# Mutating a nanobody against a thioredoxin-like protein

The thioredoxin-like fold domain-containing protein of *Wolinella succinogenes* presents a site where nonpolar side chains lie among charged ones and exposed backbone. A binder must fit this mixed surface while compensating any polar group that it shields from water.

Target sequence: MIPAVFWLRFYLKKPKGERMRALKVGLFIGLFWLGSALWGGAFEDSLAMAKAQNKPLVVMVSSRACPYCIRTHKQVLSRPSIQKALEGKIWLEVNRDEERLAEAIETRFVPSFFYFSPAGELLGERLGYQLPEAFLEFLLDP

Starting nanobody (VHH): EVQLVESGGGVVQPGGSLRLSCVASRIDFDLSSIAWYRQTPGNQRDWLATINLFNQTNYADSVKGRFTVSRDNAKNTVYLQMNSLRPEDTALYYCRDLFYSYWGQGTLVTVSS

Backbone model:
């Protein structure tokens, strides 16, 4: 086992696993507001940021050990046209094992991409790897 | 295990400047968006600034023009340059790795005469 991979990728020691293991999202349906307010999730904060700045939010759902996520970074997100299209938008990449989006949003495929309005409305989604031109179209017309 | 350590807090006079650092250990830092927050007693943490992997930045209106976020991937460090500090900027300042949803322990900034 490679030490760096061991330390970086397989130590999924969340602080006691409070967000995902102790309180599944489905469990809070019968409870008060135990949901995202207790966890302060990156997605909820990014939605608030998008609303406050009146900017769209673009979310890439990723995981550790994801070859197509690596390919996305190297061959798609590196393109100047893509980076320019992301100007004026909030960008968030999340690990699907660390962060939850809304229950209806499919996260079984990585990478996946979700486009939210400033008000937090889901405007579009792309499941799986996207070629640069397809991703540019998604950013410009979700 | 991922850890974020903030430093650079201290006491400064109004109108002064401070530079905060957020050093990340044991993560693939160049893939993460890093955000700065602050918290005063009895209040929620307020978002201040975010820098993504493309060095694109976003700022809350309360700090835009006074604070600048930057990153140095070779050192796994994000900086918050705070200029024209005001007494209302007195707070505990945190950085946060948005990919792993980890928080630092905070660094205290006090702006007083």
């Amino acid at each position: 086992m490679i030490p760096a991979v061991f330390w970086l990728r397989f130590y999924l020691k969340k602080p006691k696993g409070e967000r995902m293991r102790a309180l599944k999202v489905g469990l809070f349906i019968g409870l008060f507001w135990l949901g995202s307010a207790l966890w302060g999730g990156a997605f909820e904060d990014s939605l608030a940021m998008a609303k406050a700045q009146n900017k769209p939010l673009v979310v890439m759902v990723s995981s550790r050990a994801c070859p197509y996520c690596i390919r996305t970074h190297k061959q798609v997100l590196s393109r100047p046209s893509i980076q320019k299209a992301l100007e004026g938008k909030i960008w968030l990449e999340v690990n699907r094992d660390e962060e939850r989006l809304a229950e209806a949003i499919e996260t079984r495929f990585v990478p996946s991409f979700f486009y939210f309005s400033p008000a937090g409305e889901l405007l579009g989604e792309r499941l799986g790897y996207q070629l640069p031109e397809a991703f540019l179209e998604f950013l410009l017309d979700p | 295990e991922v850890q974020l350590v903030e430093s650079g807090g201290g006491v400064v006079q109004p109108g002064g400047s401070l530079r905060l650092s957020c050093v990340a250990s044991r993560i693939d830092f160049d893939l993460s968006s890093i955000a700065w927050y602050r918290q005063t007693p009895g209040n929620q943490r307020d978002w201040l600034a975010t820098i993504n992997l493309f060095n694109q930045t976003n700022y809350a209106d309360s700090v835009k023009g006074r604070f600048t976020v930057s990153r140095d991937n070779a050192k796994n460090t994000v900086y918050l340059q705070m200029n024209s500090l005001r007494p209302e900027d007195t707070a505990l300042y945190y950085c946060r790795d948005l990919f792993y949803s980890y928080w630092g322990q905070g660094t205290l900034v006090t702006v007083s005469s």

All structures and binding outcomes here are computed predictions, not laboratory measurements. Residues are numbered sequentially along each chain, not by an antibody scheme. Each mutant is compared with the parent sequence, the best design so far, and replaces it only where stated.

## D28Y

Problem: Would D28Y be predicted to mature affinity?

Solution: No, predicted affinity stays flat. The pose shifts, but neither aspartate nor tyrosine at this CDR1 position holds a lasting contact with the target.

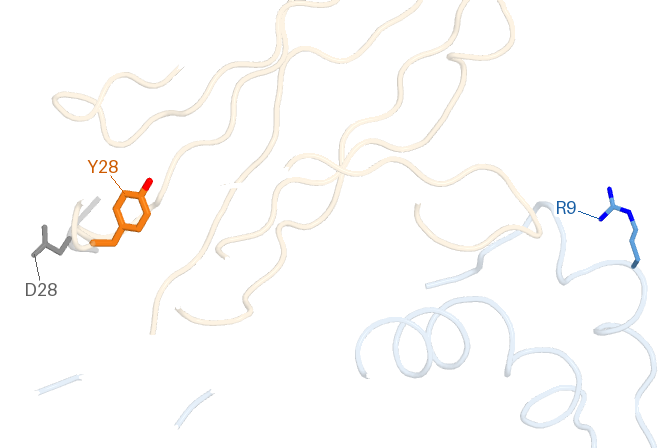
D28Y with target Arg9, showing the old side chain in gray, the new in orange and the target in blue. Each close-up shows one of several predicted models, with close polar atoms joined by dashes; the text goes by what most predictions agree on, which may be fewer bonds.

## F54G

Problem: Should I expect F54G to boost binding?

Solution: No, expect a decline. Phe54 in CDR2 nestles against target Leu77, Gln83, Leu86 and Trp91. Glycine has no side chain to fill this largely nonpolar patch, which probably explains why the mutant cannot be placed reliably.

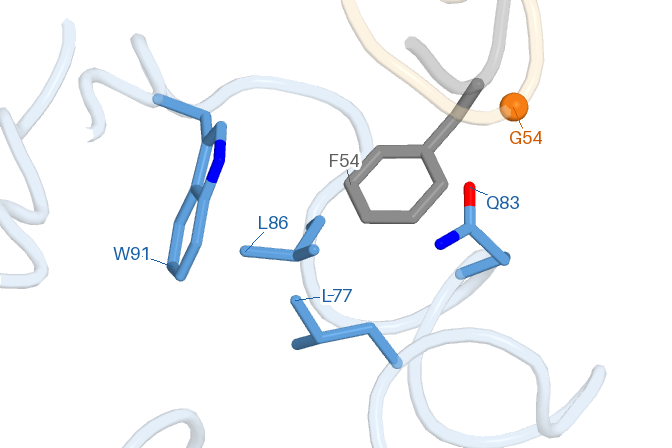
F54G with target Leu77, Gln83, Leu86 and Trp91.

## Q56L/F99A

Problem: How would Q56L/F99A change the binder's engagement with the target?

Solution: It weakens predicted engagement. Gln56 in CDR2 hydrogen-bonds to the backbone of target Gln83, while Phe99 in CDR3 covers target Ser62, Glu93, Val94 and Asn95. Leucine's side chain cannot form that bond, and alanine covers little surface. Either loss could account for the mutant's uncertain pose.

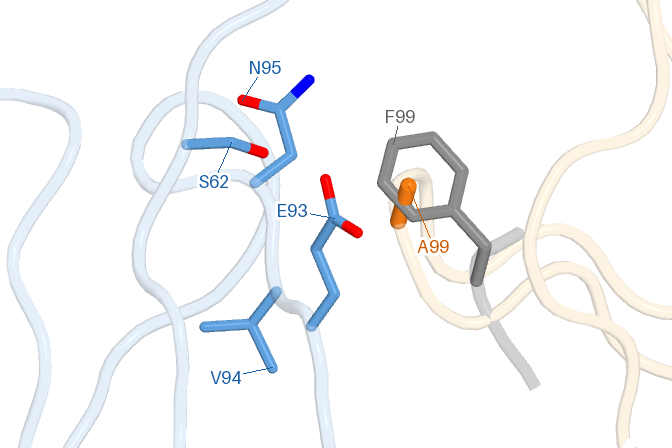
F99A with target Ser62, Glu93, Val94 and Asn95.

## L31I/L98S

Problem: Would the binder bind better or worse after L31I/L98S?

Solution: Neither, predicted binding is similar. In CDR1, Ile31 keeps leucine's contact with target His73 and adds a backbone hydrogen bond to it. In CDR3, Ser98 trades packing against target Ala42 and Leu92 for hydrogen bonds to Ser62, Glu93 and Asn95. These bonds, with contacts gained elsewhere in the shifted pose, may offset the lost packing.

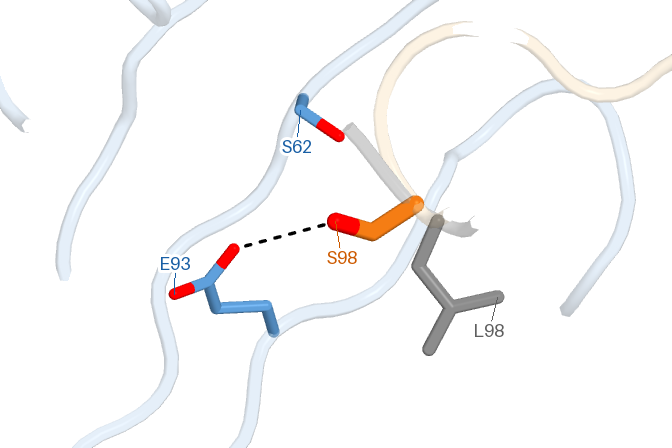
L98S with target Ser62 and Glu93, the old binder superimposed on the new pose.

## L31Y/N52D

Problem: Would L31Y/N52D be considered an affinity-maturing change?

Solution: Yes, it matures predicted affinity and becomes the parent sequence. Tyr31 rests against target His73 as leucine does, and CDR2 position 52 only grazes target Trp91 before and after. The pose shifts, and binder Gln56 gains a hydrogen bond to the backbone of target Gly88. An aromatic ring may suit the histidine better, but neither mutation can be credited alone.

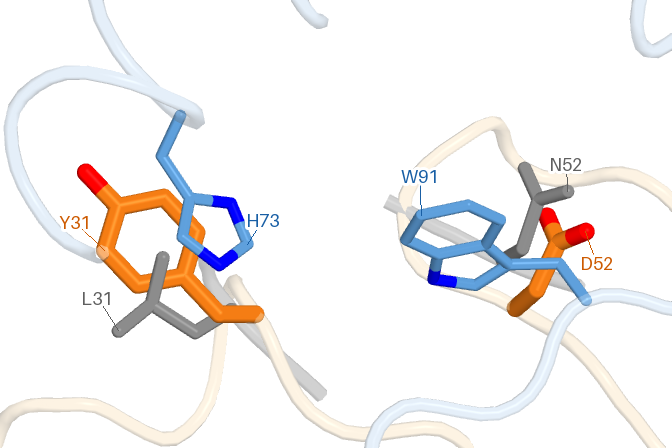
L31Y/N52D with target His73 and Trp91.

## L53D/Y102F

Problem: Should I expect L53D/Y102F to boost binding?

Solution: No, expect a steep decline. In the parent sequence, Leu53 in CDR2 leans on target Trp91, while Tyr102 in CDR3 only brushes target Arg64. The mutant has no dependable pose. Forcing a charge against tryptophan is a plausible cause, though the two mutations are not tested separately.

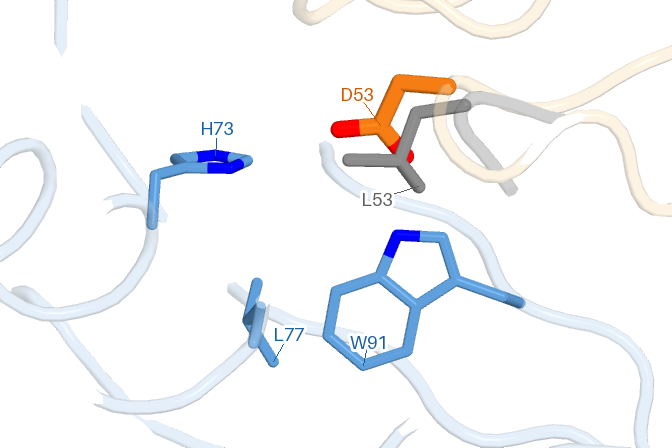
L53D with target His73, Leu77 and Trp91.

## R96T

Problem: How would R96T change engagement with the target?

Solution: It greatly weakens modelled engagement. Arg96 in CDR3 lies against target Ala42 and forms a salt bridge with target Asp45. Short, neutral threonine probably leaves that carboxylate without a countercharge, and no convincing pose emerges.

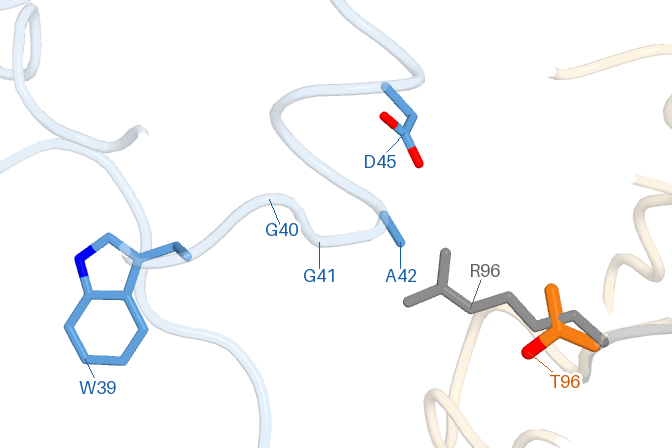
R96T with target Trp39, Gly40, Gly41, Ala42 and Asp45.

## L53P

Problem: Would the binder bind better or worse after L53P?

Solution: Better, by prediction, and the mutation is carried forward. Proline preserves leucine's nonpolar contact with target Trp91. As the pose adjusts, binder Asp52 settles against that tryptophan too, while framework Tyr37 loses its packing with target Asp45. Proline's restricted backbone may hold CDR2 in a favorable shape.

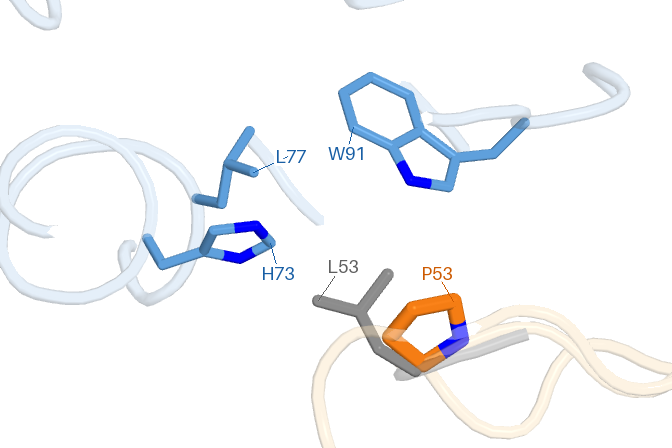
L53P with target His73, Leu77 and Trp91.

## N58Y

Problem: Would N58Y count as an affinity-maturing change?

Solution: No, computed affinity stays flat. Asn58 in CDR2 hydrogen-bonds to target Lys55. Tyrosine instead spreads over target Met49, Lys55 and Ile90 and bonds to the backbone of Lys89. The shifted pose may cancel these gains, since binder Asp52 loses its packing with target Trp91 and binder Gln56 its bond to the backbone of target Leu86.

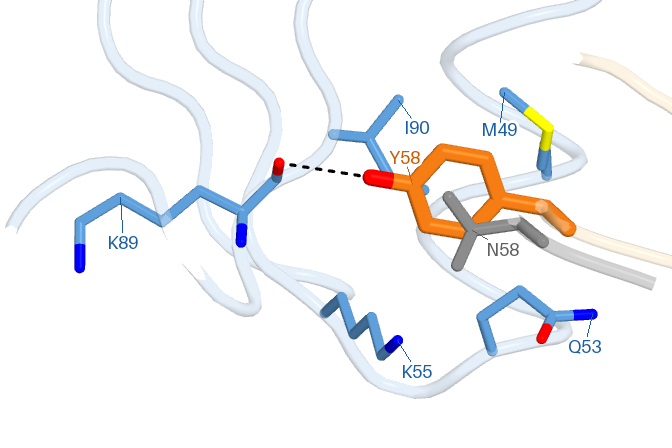
N58Y with target Met49, Gln53, Lys55, Lys89 and Ile90.

## S33T

Problem: Should I expect S33T to boost binding?

Solution: No, expect little change. Both hydroxyl-bearing residues at this CDR1 position hydrogen-bond to the backbone of target Trp91, so the extra methyl seems tolerated. A shift in pose brings binder Thr50 against target Met49 without evident benefit.

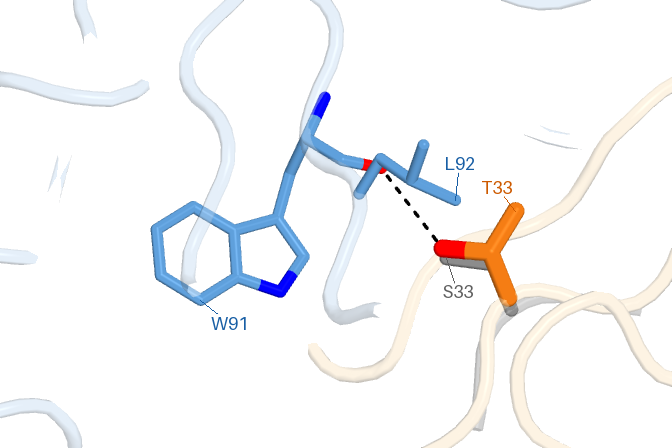
S33T with target Trp91 and Leu92.

## N58D/Y59H

Problem: How would N58D/Y59H change the binder's engagement?

Solution: It sharply weakens predicted engagement. Asp58 turns the hydrogen bond with target Lys55 into a salt bridge. Next door in CDR2, Tyr59 makes a backbone hydrogen bond to target Gln53, which His59 hardly reaches in the shifted pose. That loss, or the cost of desolvating aspartate, may outweigh the new charge pair.

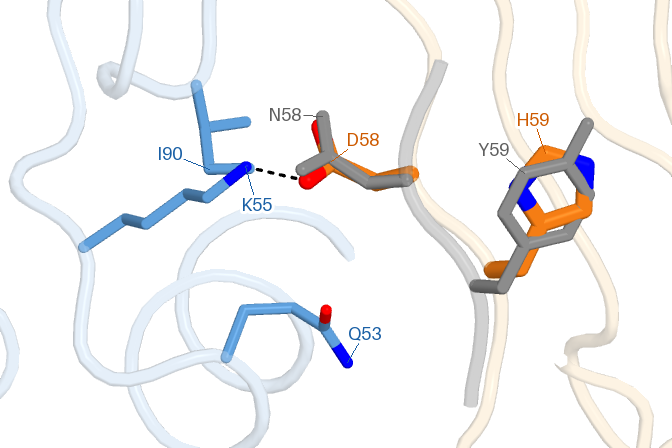
N58D/Y59H with target Gln53, Lys55 and Ile90.

## L98D

Problem: Would the binder bind better or worse after L98D?

Solution: Far worse, the prediction says. Binder Leu98 sits against nonpolar target Ala42 and Leu92, and with aspartate the complex has no reliable arrangement. Serine is tolerated here alongside L31I, so the likely trouble is negative charge, beyond any loss of packing.

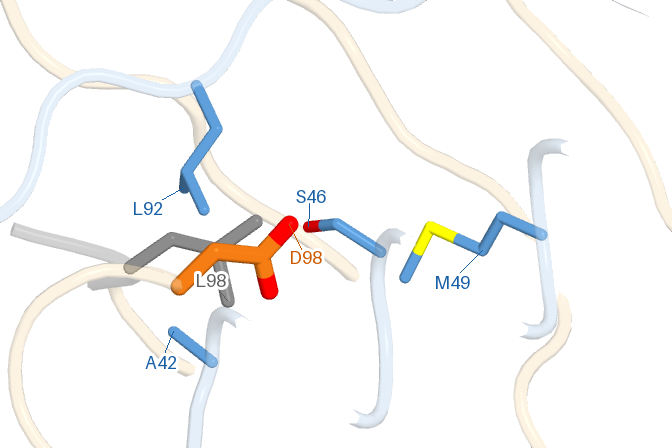
L98D with target Ala42, Ser46, Met49 and Leu92, the mutant superimposed on the earlier pose.

## F54L/Y102K

Problem: Would F54L/Y102K be considered affinity-maturing?

Solution: No, it severely erodes predicted affinity. Leu54 still reaches target Leu86 but gives up Leu77, Gln83 and Trp91. Binder Tyr102 skims target Glu98, whereas Lys102 finds no stable partner. The pose shifts, moving a bond from binder Gln56 off the backbone of target Gly88 and onto that of Glu87. Lost aromatic packing seems the likelier cause, though lysine may contribute.

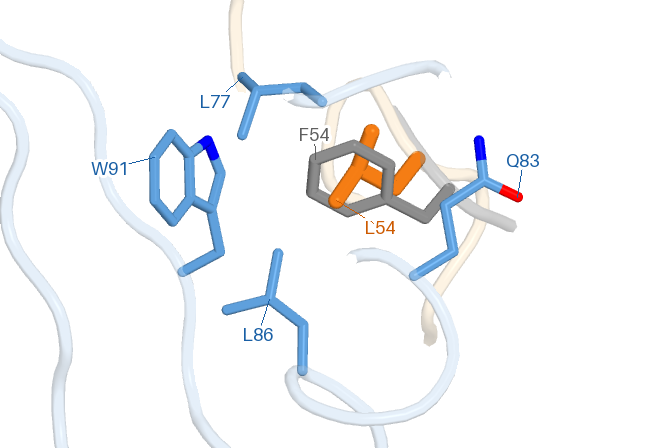
F54L with target Leu77, Gln83, Leu86 and Trp91.

## F54W

Problem: Should I expect F54W to boost binding?

Solution: No, expect a large decline. Like phenylalanine, tryptophan contacts target Leu77, Gln83, Leu86 and Trp91. However, the pose moves, binder Asp52 stops packing against target Trp91, and binder Gln56 loses its bond to the backbone of target Leu86. The larger ring may push its CDR2 neighbors out of place.

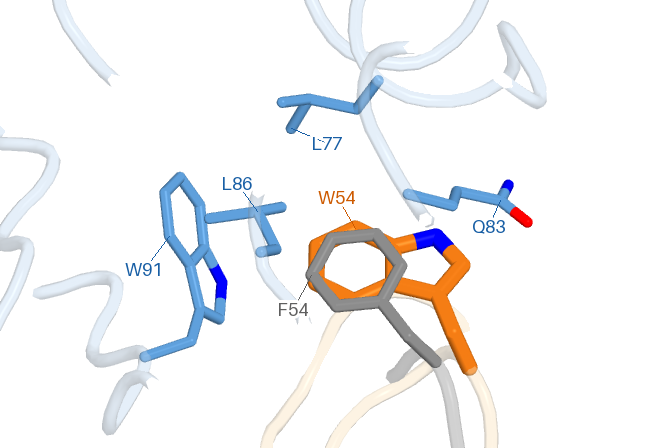
F54W with target Leu77, Gln83, Leu86 and Trp91.

## R96K

Problem: How would R96K change engagement with the target?

Solution: It leaves modelled engagement about the same. Lysine drops arginine's hydrogen bond to the backbone of target Gly40 but keeps the salt bridge with Asp45. Binder Tyr37 and Thr50 gain packing with target Asp45 and Met49, respectively. Set beside R96T, this suggests that positive charge is what matters here.

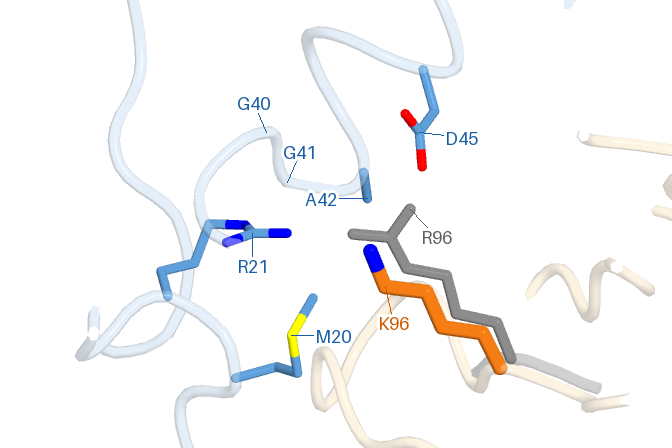
R96K with target Met20, Arg21, Gly40, Gly41, Ala42 and Asp45.

## D28Y

Problem: Would the current parent sequence bind better or worse after D28Y?

Solution: Better, as modelled, and the mutation is kept. Asp28 has no lasting partner, but in the shifted pose binder Tyr28 and Tyr31 both close on target Ile70, and binder Thr50 meets target Met49. The same mutation is neutral in the starting nanobody, so the intervening changes probably bring CDR1 within reach of this nonpolar side chain.

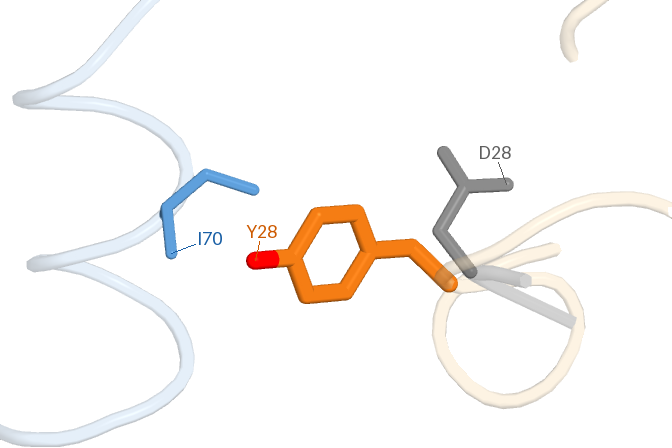
D28Y with target Ile70.

## Y28Q

Problem: Would Y28Q be predicted to mature affinity?

Solution: No, it erodes predicted affinity, so Tyr28 stays. Glutamine makes no persistent contact, and as the pose shifts, binder Tyr31 also leaves target Ile70. A flexible amide appears to be a poor substitute for a broad ring against isoleucine.

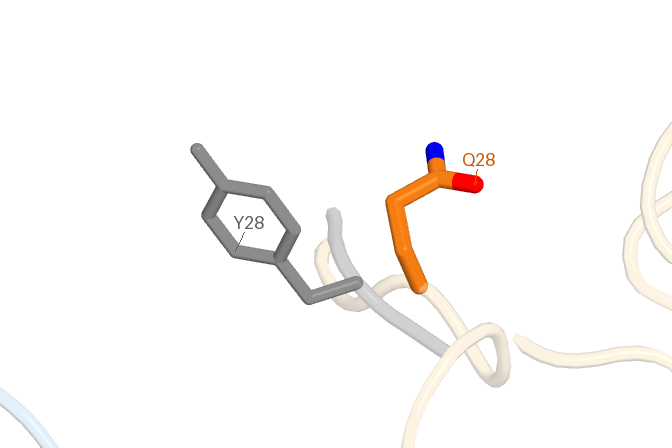
Y28Q, the old binder superimposed on the new pose, with no target residue near enough to draw.

## The final design and what this target wants

The best design carries D28Y/L31Y/N52D/L53P. It is predicted to bind far better than the start, with a confidently modelled interface.

Final sequence: EVQLVESGGGVVQPGGSLRLSCVASRIYFDYSSIAWYRQTPGNQRDWLATIDPFNQTNYADSVKGRFTVSRDNAKNTVYLQMNSLRPEDTALYYCRDLFYSYWGQGTLVTVSS

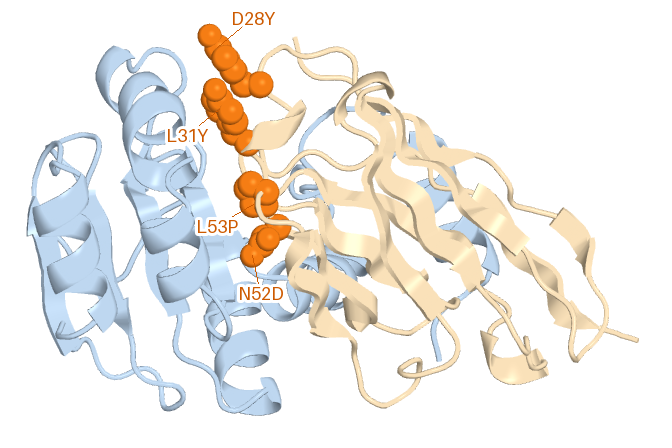
The final complex, with the target pale blue, the binder pale orange and the side chains that differ from the start as orange spheres.

In CDR2, the predictions favor phenylalanine at position 54 against target Leu77, Gln83, Leu86 and Trp91, and proline at 53 beside that tryptophan. In CDR1, they favor tyrosines at 28 and 31 around target Ile70 and His73, although Tyr28 helps only in the later background and Tyr31 is never separated from Asp52. In CDR3, they favor arginine or lysine at 96 opposite target Asp45, and an uncharged residue such as leucine at 98.

Serine and threonine serve about equally at binder position 33. Paired mutations suggest, less firmly, keeping the binder's Phe99 ring and the hydrogen bonds made by Gln56, Asn58 and Tyr59.

The predictions argue against shrinking or enlarging binder Phe54, removing the charge at 96, and placing aspartate at 98 or, probably, 53. They also caution that a new contact, even a salt bridge, may bring no gain when its neighbors lose theirs.